# Single-residue changes in a designed minibinder for a YceI family protein

The chosen site poses a problem of mixed chemistry. One side is a loop rich in leucine and aromatic side chains, which calls for greasy, well-fitted partners. Close by lies a polar turn with an aspartate, an asparagine, a glycine and an arginine, which calls for hydrogen bonds and leaves less room for bulk. A small binder has to satisfy both at once. The target is the YceI family protein from Leptospira idonii, and the binder is a minibinder of 63 residues.

Target sequence: MSKRRSRMIHWIRFISLSFFSMSFVFSLSASEVLQKEISFFVDHPATDVVGICGDITHSPIQIKSTLKGYVLTKPFSVEVPLSQIKSGDNGRDDHIRQILGAPEISSVEATIDSVTLSGTGYSAQGKLKIKGVVKEFQAALSVTPQDKDVIQVQGKTTVLFSDYSLENPSLLFWKAKDQIEVRFLFLIRAK

Starting binder sequence: MSEAYKEFDEFLKRLLSLSKKEKKESMTQAQERFREKYADDEELREALDELFYKAFWIFGVTN

Structure prediction before any mutation:
């Protein structure tokens, strides 16, 4: 009887140690992303063209709250699947995919290498890969505290059709600007 | 400048004030009229068809 109780006590303590180890691992997890969307806008003299994608994938994002503001603690990547870009018309969606290099190309890809705070504003720096072409980019960020530890990150950057050899939507005498405005929204729980 | 291209440009100007449904109907009818009017000029007909194809997706009225 006493031999059995002694072994039972050792087994229980061993299990408790395992739970403590698992709890420690979870403290290193990425920041929770509550909402994500990327959109683009093309100013055309006939009508504005707008595309939206909410079905974005990304590597872990880690944002730390500090006394001086919010800090991105390590780089991350973003993937925008061409099949999930919506513009409000199926034929236009198909043509947008073709402009972006489908079927050989399946996504627009980005890396966010750093986020800097300068004066009154945040800025992201990284690389953008569109239609196989890689170029550096900067995006202006608006970082707004929400509830508790949640932040809203809104950003925009300008991309040129000509920089990526993209078909411009100009039509006969109606010239679209060379500019594509890219906008994004993330809701993130900072740590 | 081709007279056909001037006609197409004037057509596009008239589209701007129309609703989305009216734009789609007007573009479909206009493409048929241009195909009929310029049927004997294969090169011009093909160029106009490309312009209509591009207009359909710019205005987002393909379907």
């Amino acid at each position: 009887m006493s031999k059995r109780r002694s072994r039972m006590i050792h087994w229980i303590r061993f299990i408790s140690l395992s739970f403590f180890s698992m709890s420690f691992v979870f403290s290193l997890s990425a920041s929770e992303v509550l909402q994500k969307e990327i959109s683009f806008f093309v100013d055309h003299p006939a009508t504005d063209v707008v595309g939206i994608c909410g079905d974005i994938t990304h590597s872990p994002i880690q944002i730390k709250s500090t006394l001086k503001g919010y800090v991105l603690t390590k780089p991350f990547s973003v993937e925008v699947p061409l099949s999930q870009i919506k513009s409000g018309d199926n034929g236009r969606d198909d043509h947008i995919r073709q402009i972006l290099g489908a079927p050989e190309i399946s996504s627009v890809e980005a890396t966010i290498d750093s986020v800097t705070l300068s004066g009154t504003g945040y800025s992201a720096q990284g690389k953008l890969k569109i239609k196989g072409v890689v170029k550096e980019f900067q995006a202006a960020l608006s970082v707004t505290p929400q509830d508790k530890d949640v932040i809203q990150v809104q950003g925009k950057t300008t991309v040129l059709f000509s920089d990526y050899s993209l078909e411009n939507p100009s039509l006969l005498f109606w010239k679209a600007k060379d500019q594509i405005e890219v906008r994004f929204l993330f809701l993130i729980r900072a740590k | 400048m081709s007279e056909a291209y001037k006609e197409f440009d004037e057509f596009l100007k008239r589209l701007l004030s129309l609703s989305k449904k009216e734009k789609k109907e007007s573009m479909t009818q206009a493409q048929e009229r241009f195909r009929e009017k310029y049927a004997d000029d294969e090169e011009l007909r093909e160029a106009l068809d490309e312009l209509f194809y591009k207009a359909f997706w710019i205005f987002g009225v393909t379907n």

The structures here are computed, and the effect of each sequence change is likewise inferred from how a structure prediction model rates the interface; nothing is measured, and whether any of these designs really binds is unknown.

In the starting model, the binder's helix 1 lies against the target's L171, L172, F173 and W174. Helix 3 reaches the target's H44, R92, H95 and P169, and the C-terminal tail meets D89 and G91. Each mutant below carries one change and is compared with the baseline, the best design so far.

**Mutant 1.** The change is L16K, in helix 1 of the binder. L16 packs against A46 and W174 of the target. Honestly, the L16K mutant looks like a wash in the predictions, and the baseline stays as it is. K16 keeps the contact with the target's W174, loses A46 and gains a side-chain hydrogen bond to the backbone of P45. A likely reading is that the new polar contact offsets the lost greasy one.

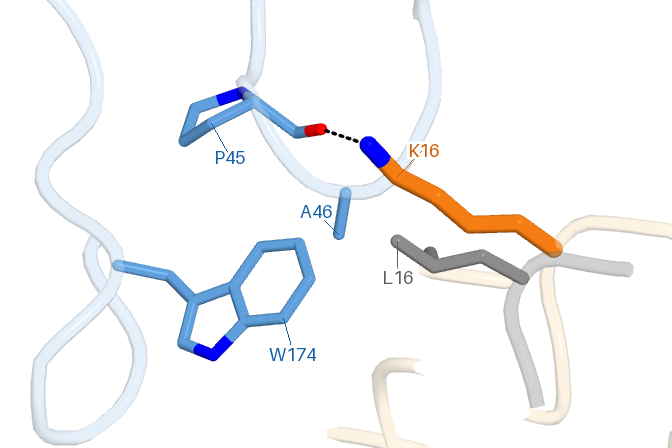
Close-up of L16K with the target's P45, A46 and W174; the old side chain is gray, the new one orange and the target's residues blue. Only one of the repeated predictions is pictured each time, with dashes for its possible hydrogen bonds; only those that persist from model to model count as bonds in the text.

**Mutant 2.** The change is I58Y, in helix 3. I58 packs on the target's H44, P169 and L171, and its backbone hydrogen-bonds to R92. What I58Y does, basically, is reduce predicted binding, so I58 is kept. Y58 holds on to H44 and L171, adds a hydrogen bond to H44 and retains the backbone bond to R92, but the P169 contact is gone. Elsewhere, the binder's K54 loses its salt bridge with the target's E167. Tyrosine is probably too large or too polar for this greasy spot.

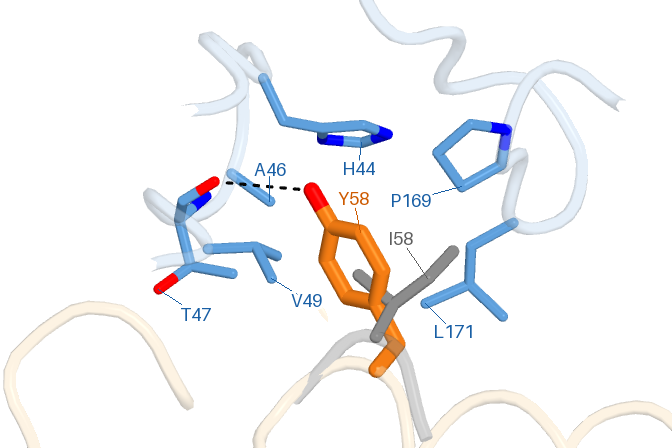
Close-up of I58Y with the target's H44, A46, T47, V49, P169 and L171.

**Mutant 3.** The change is K54D, in helix 3, which reverses a charge. K54 forms a salt bridge with the target's E167, hydrogen-bonds to the backbone of N168 and S170, and packs on P169 and L171. The K54D variant is predicted to engage the target more strongly than the baseline does, and D54 is carried forward. D54 itself makes only marginal contact with the target's S170 and L171, while the neighboring A55 now packs on L171. The contacts do not explain the gain, since the lysine appears to give up far more than the aspartate takes on.

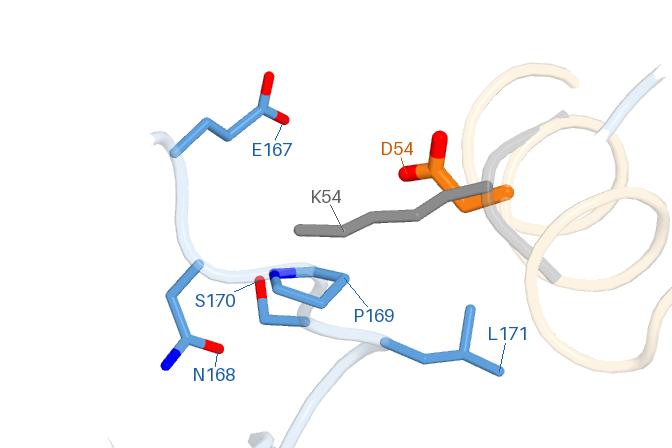
Close-up of K54D with the target's E167, N168, P169, S170 and L171.

**Mutant 4.** The change is I58V, a trim of the same greasy side chain replaced in mutant 2. In the D54 baseline, I58 packs on the target's H44 and P169, with its backbone bonded to R92. All told, the I58V variant is predicted to bind the target more weakly, and I58 stays. V58 touches H44 and L171 and keeps the backbone bond, but it loses P169, as Y58 did. Valine is probably a little too small to fill the space that isoleucine fills.

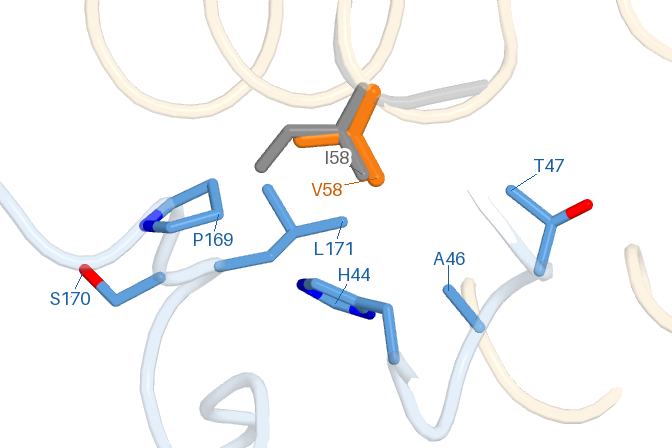
Close-up of I58V with the target's H44, A46, T47, P169, S170 and L171.

**Mutant 5.** The change is L16K again, now on the baseline that carries D54. L16 still packs on the target's A46 and W174. Honestly, this L16K mutant also looks like a wash by prediction, and L16 remains. The lysine again trades A46 for a hydrogen bond to the backbone of P45 while staying against W174. The same balance between a greasy and a polar contact probably applies.

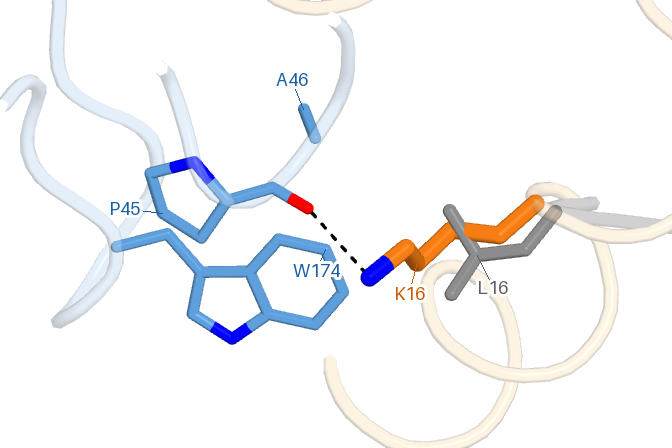
Close-up of L16K in mutant 5, with the target's P45, A46 and W174.

**Mutant 6.** The change is T62K, in the C-terminal tail. T62 is densely bonded: its backbone and side chain both hydrogen-bond to the target's D89, its side chain also bonds to the backbone of G91, and it packs on both residues. What T62K does, basically, is reduce predicted binding, so T62 is retained. K62 keeps only the backbone bond to D89. Lysine's positive charge might be expected to suit an aspartate, but here its long chain seems a poor substitute for a compact hydroxyl.

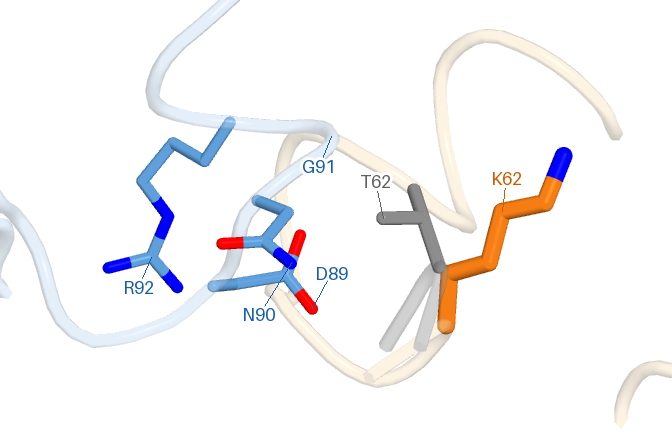
Close-up of T62K with the target's D89, N90, G91 and R92.

**Mutant 7.** The change is A55V, in helix 3. A55 packs on the target's L171. The A55V variant is predicted to engage the target far less strongly than the baseline does, and A55 stays. V55 still packs on L171, and the binder's F59 even picks up T47, so the contacts show no obvious loss. Crowding from valine's extra bulk is a possible cause, but an unproven one.

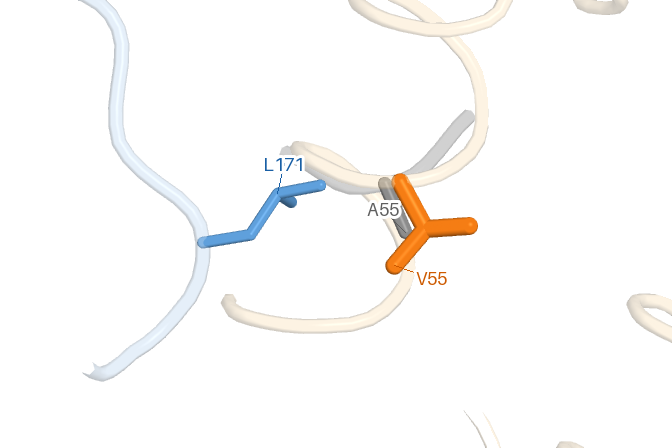
Close-up of A55V with the target's L171.

**Mutant 8.** The change is E50K, a charge reversal in helix 3. E50 has no steady contact with the target. All told, the E50K variant is predicted to bind the target no differently, and E50 is kept. K50 finds no steady contact either, which suggests that this position is simply too remote from the target for its charge to matter much.

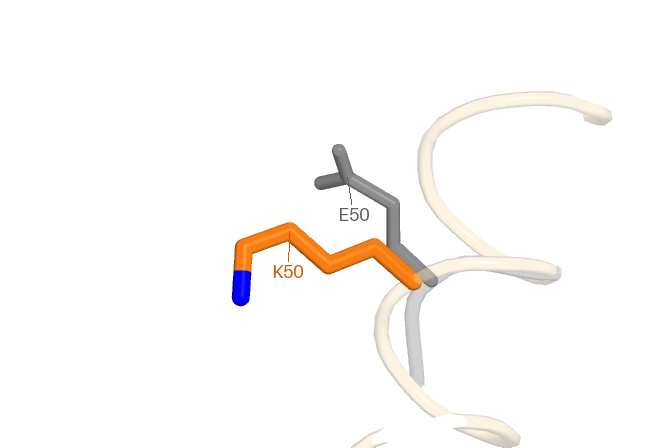
Close-up of E50K, where no target residue is close enough to be drawn.

**Mutant 9.** The change is D54L, at the position altered in mutant 3. D54 makes only marginal contact with the target's S170 and L171. Honestly, the D54L mutant looks like a step backward in the predictions, and D54 remains. L54 packs on L171, though A55 no longer does, and the binder's W57 gains a hydrogen bond to H95 and a contact with I99. These contacts do not explain the loss; they show only that added greasy contact at this position is not enough.

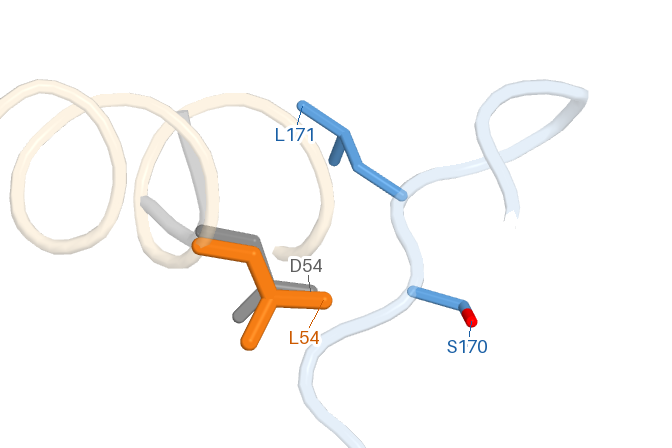
Close-up of D54L with the target's S170 and L171.

**Mutant 10.** The change is W57F, in helix 3, replacing a large aromatic side chain with a smaller one. W57 packs on the target's R92, H95 and P169. What W57F does, basically, is reduce predicted binding, so W57 is kept. F57 loses all three contacts and packs on G91 instead. The smaller ring probably cannot span the surface that tryptophan covers.

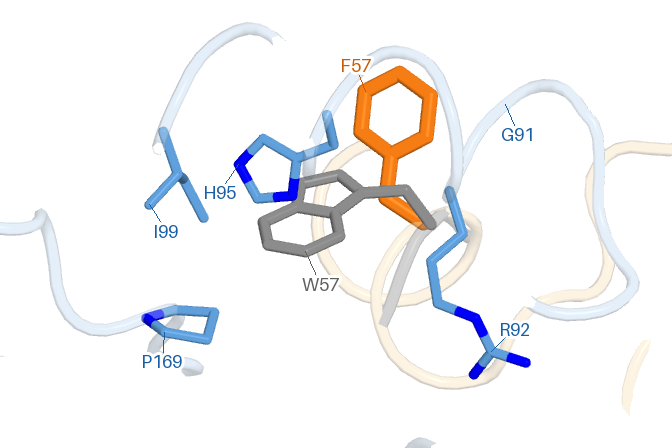
Close-up of W57F with the target's G91, R92, H95, I99 and P169.

**Mutant 11.** The change is N63T, at the last residue of the binder. In this baseline N63 has no steady contact with the target. The N63T variant is predicted to engage the target about as strongly as the baseline does, and N63 stays. T63 hydrogen-bonds to D89 through both backbone and side chain and packs on N90. These additions bring no predicted benefit, perhaps because the chain end is loosely held.

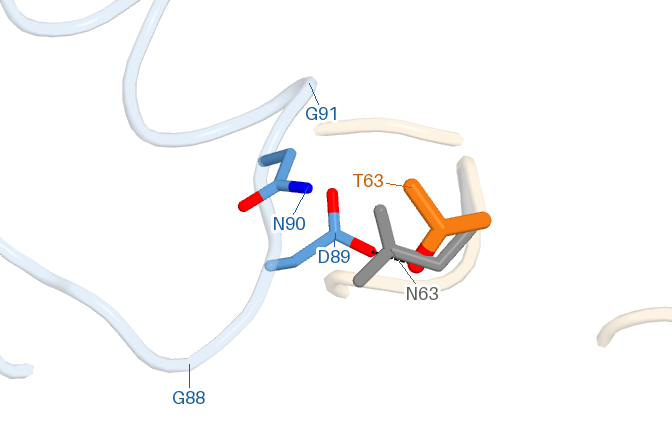
Close-up of N63T with the target's G88, D89, N90 and G91.

**Mutant 12.** The change is F59L, near the end of helix 3. F59 packs on the target's A46. All told, the F59L variant is predicted to bind the target no differently, and F59 remains. L59 keeps A46 and adds T47. Both side chains are greasy, so this spot probably needs that character more than it needs an aromatic ring.

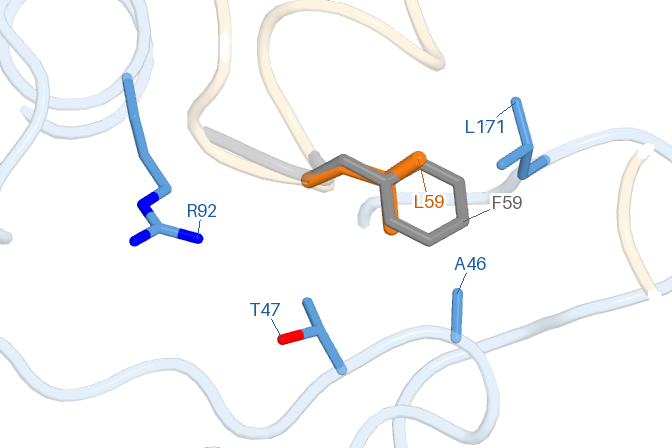
Close-up of F59L with the target's A46, T47, R92 and L171.

**Mutant 13.** The change is T62S, which removes a methyl group but keeps the hydroxyl. T62 has the same bonds to the target's D89 and G91 described for mutant 6, along with packing on both. Honestly, the T62S mutant looks like an improvement in the predictions, and S62 joins D54 in the baseline. S62 keeps every one of those hydrogen bonds and gives up only the packing, while the backbone of W57 gains a bond to R92. A small hydroxyl seems to be what this polar turn accepts best.

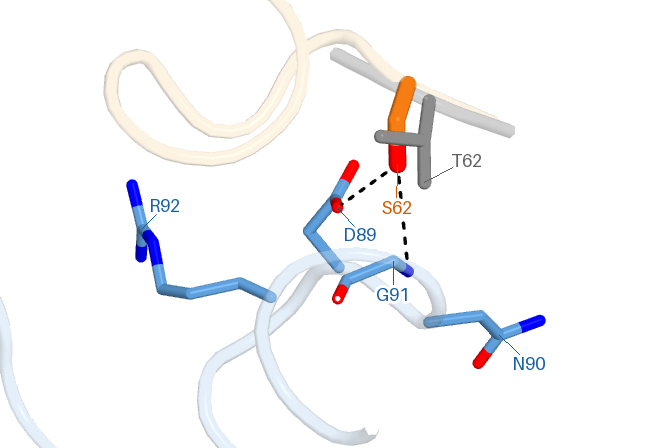
Close-up of T62S with the target's D89, N90, G91 and R92.

**Mutant 14.** The change is G60Q, in the loop after helix 3. G60 has only slight contact with the target's D89 and R92. What G60Q does, basically, is reduce predicted binding by a large margin, so G60 is kept. Q60 hydrogen-bonds to the backbone of S87 and packs on D89 and R92, yet the binder's I58 loses both H44 and P169. The bulk of glutamine probably costs more in greasy contact nearby than its own contacts return.

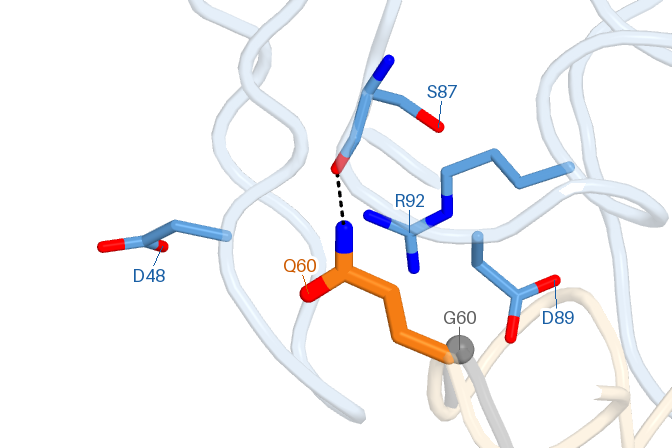
Close-up of G60Q with the target's D48, S87, D89 and R92.

**Mutant 15.** The change is D9M, in helix 1, replacing a charged side chain with a greasy one. D9 hydrogen-bonds to the target's W174. The D9M variant is predicted to engage the target more strongly than the baseline does, and M9 is carried forward with D54 and S62. M9 packs on L172, F173 and W174, although W57 loses its backbone bond to R92. A long, greasy side chain likely suits this aromatic patch better than a charge does.

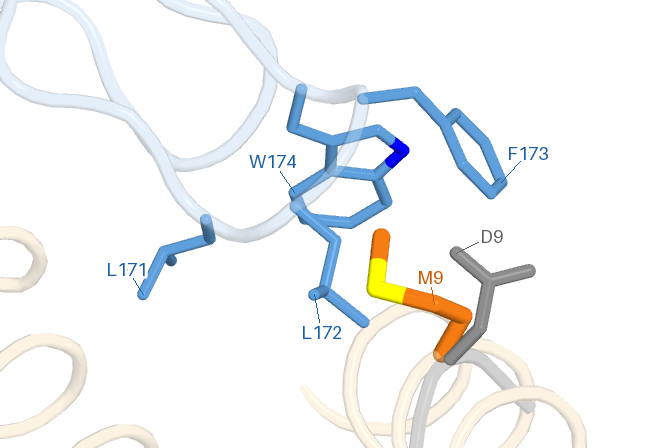
Close-up of D9M with the target's L171, L172, F173 and W174.

**Mutant 16.** The change is N63G, which strips the last residue of its side chain. In this baseline N63 bonds to the target's D89 through its backbone and to the backbone of N90 through its side chain, and it packs on both. All told, the N63G variant is predicted to bind the target no differently, and N63 stays. G63 keeps only the backbone bond to D89, so the side chain appears dispensable.

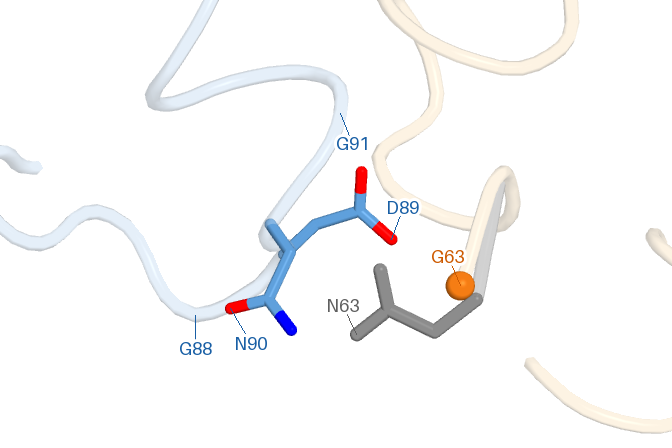
Close-up of N63G with the target's G88, D89, N90 and G91.

The best design overall is therefore the baseline carrying K54D, T62S and D9M. It is predicted to bind far more strongly than the starting design, and its modelled interface is confident.

Final binder sequence: MSEAYKEFMEFLKRLLSLSKKEKKESMTQAQERFREKYADDEELREALDELFYDAFWIFGVSN

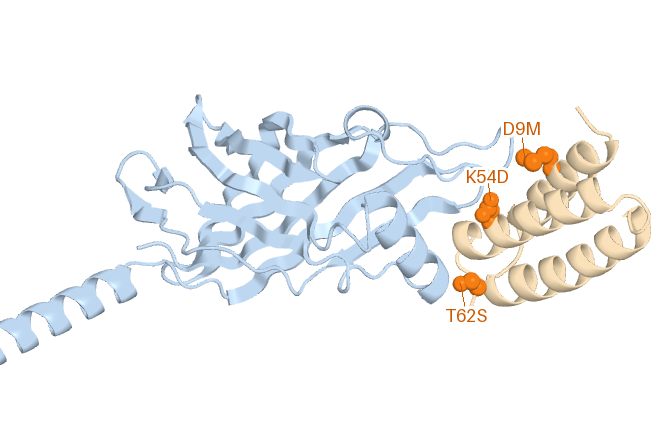
The whole final complex, with the target pale blue, the binder pale orange and the side chains that differ from the start shown as orange spheres.

**What this target wants from a binder**

The predictions favor a greasy face against the target's L171 to W174 loop. In the final model Y5, M9, L12 and L51 of the binder supply it, and at position 9 methionine is preferred to aspartate. On helix 3, W57 covers R92, H95 and P169, and phenylalanine does not replace it. Position 58 favors isoleucine, with both the larger tyrosine and the smaller valine predicted to be weaker.

Near the polar turn, small residues do best. Position 62 favors a compact hydroxyl, serine over threonine, and lysine is to be avoided. Glycine at 60 and alanine at 55 are best left alone, since the one bulkier residue tried at each is predicted to cost a great deal.

Position 54 favors aspartate over both lysine and leucine, for reasons the contacts leave open. Positions 16, 50, 59 and 63 tolerate the changes tried, which leaves them freer for other needs. Throughout, a longer list of contacts is no guarantee of stronger predicted binding: how well a side chain fits its surroundings seems to matter as well.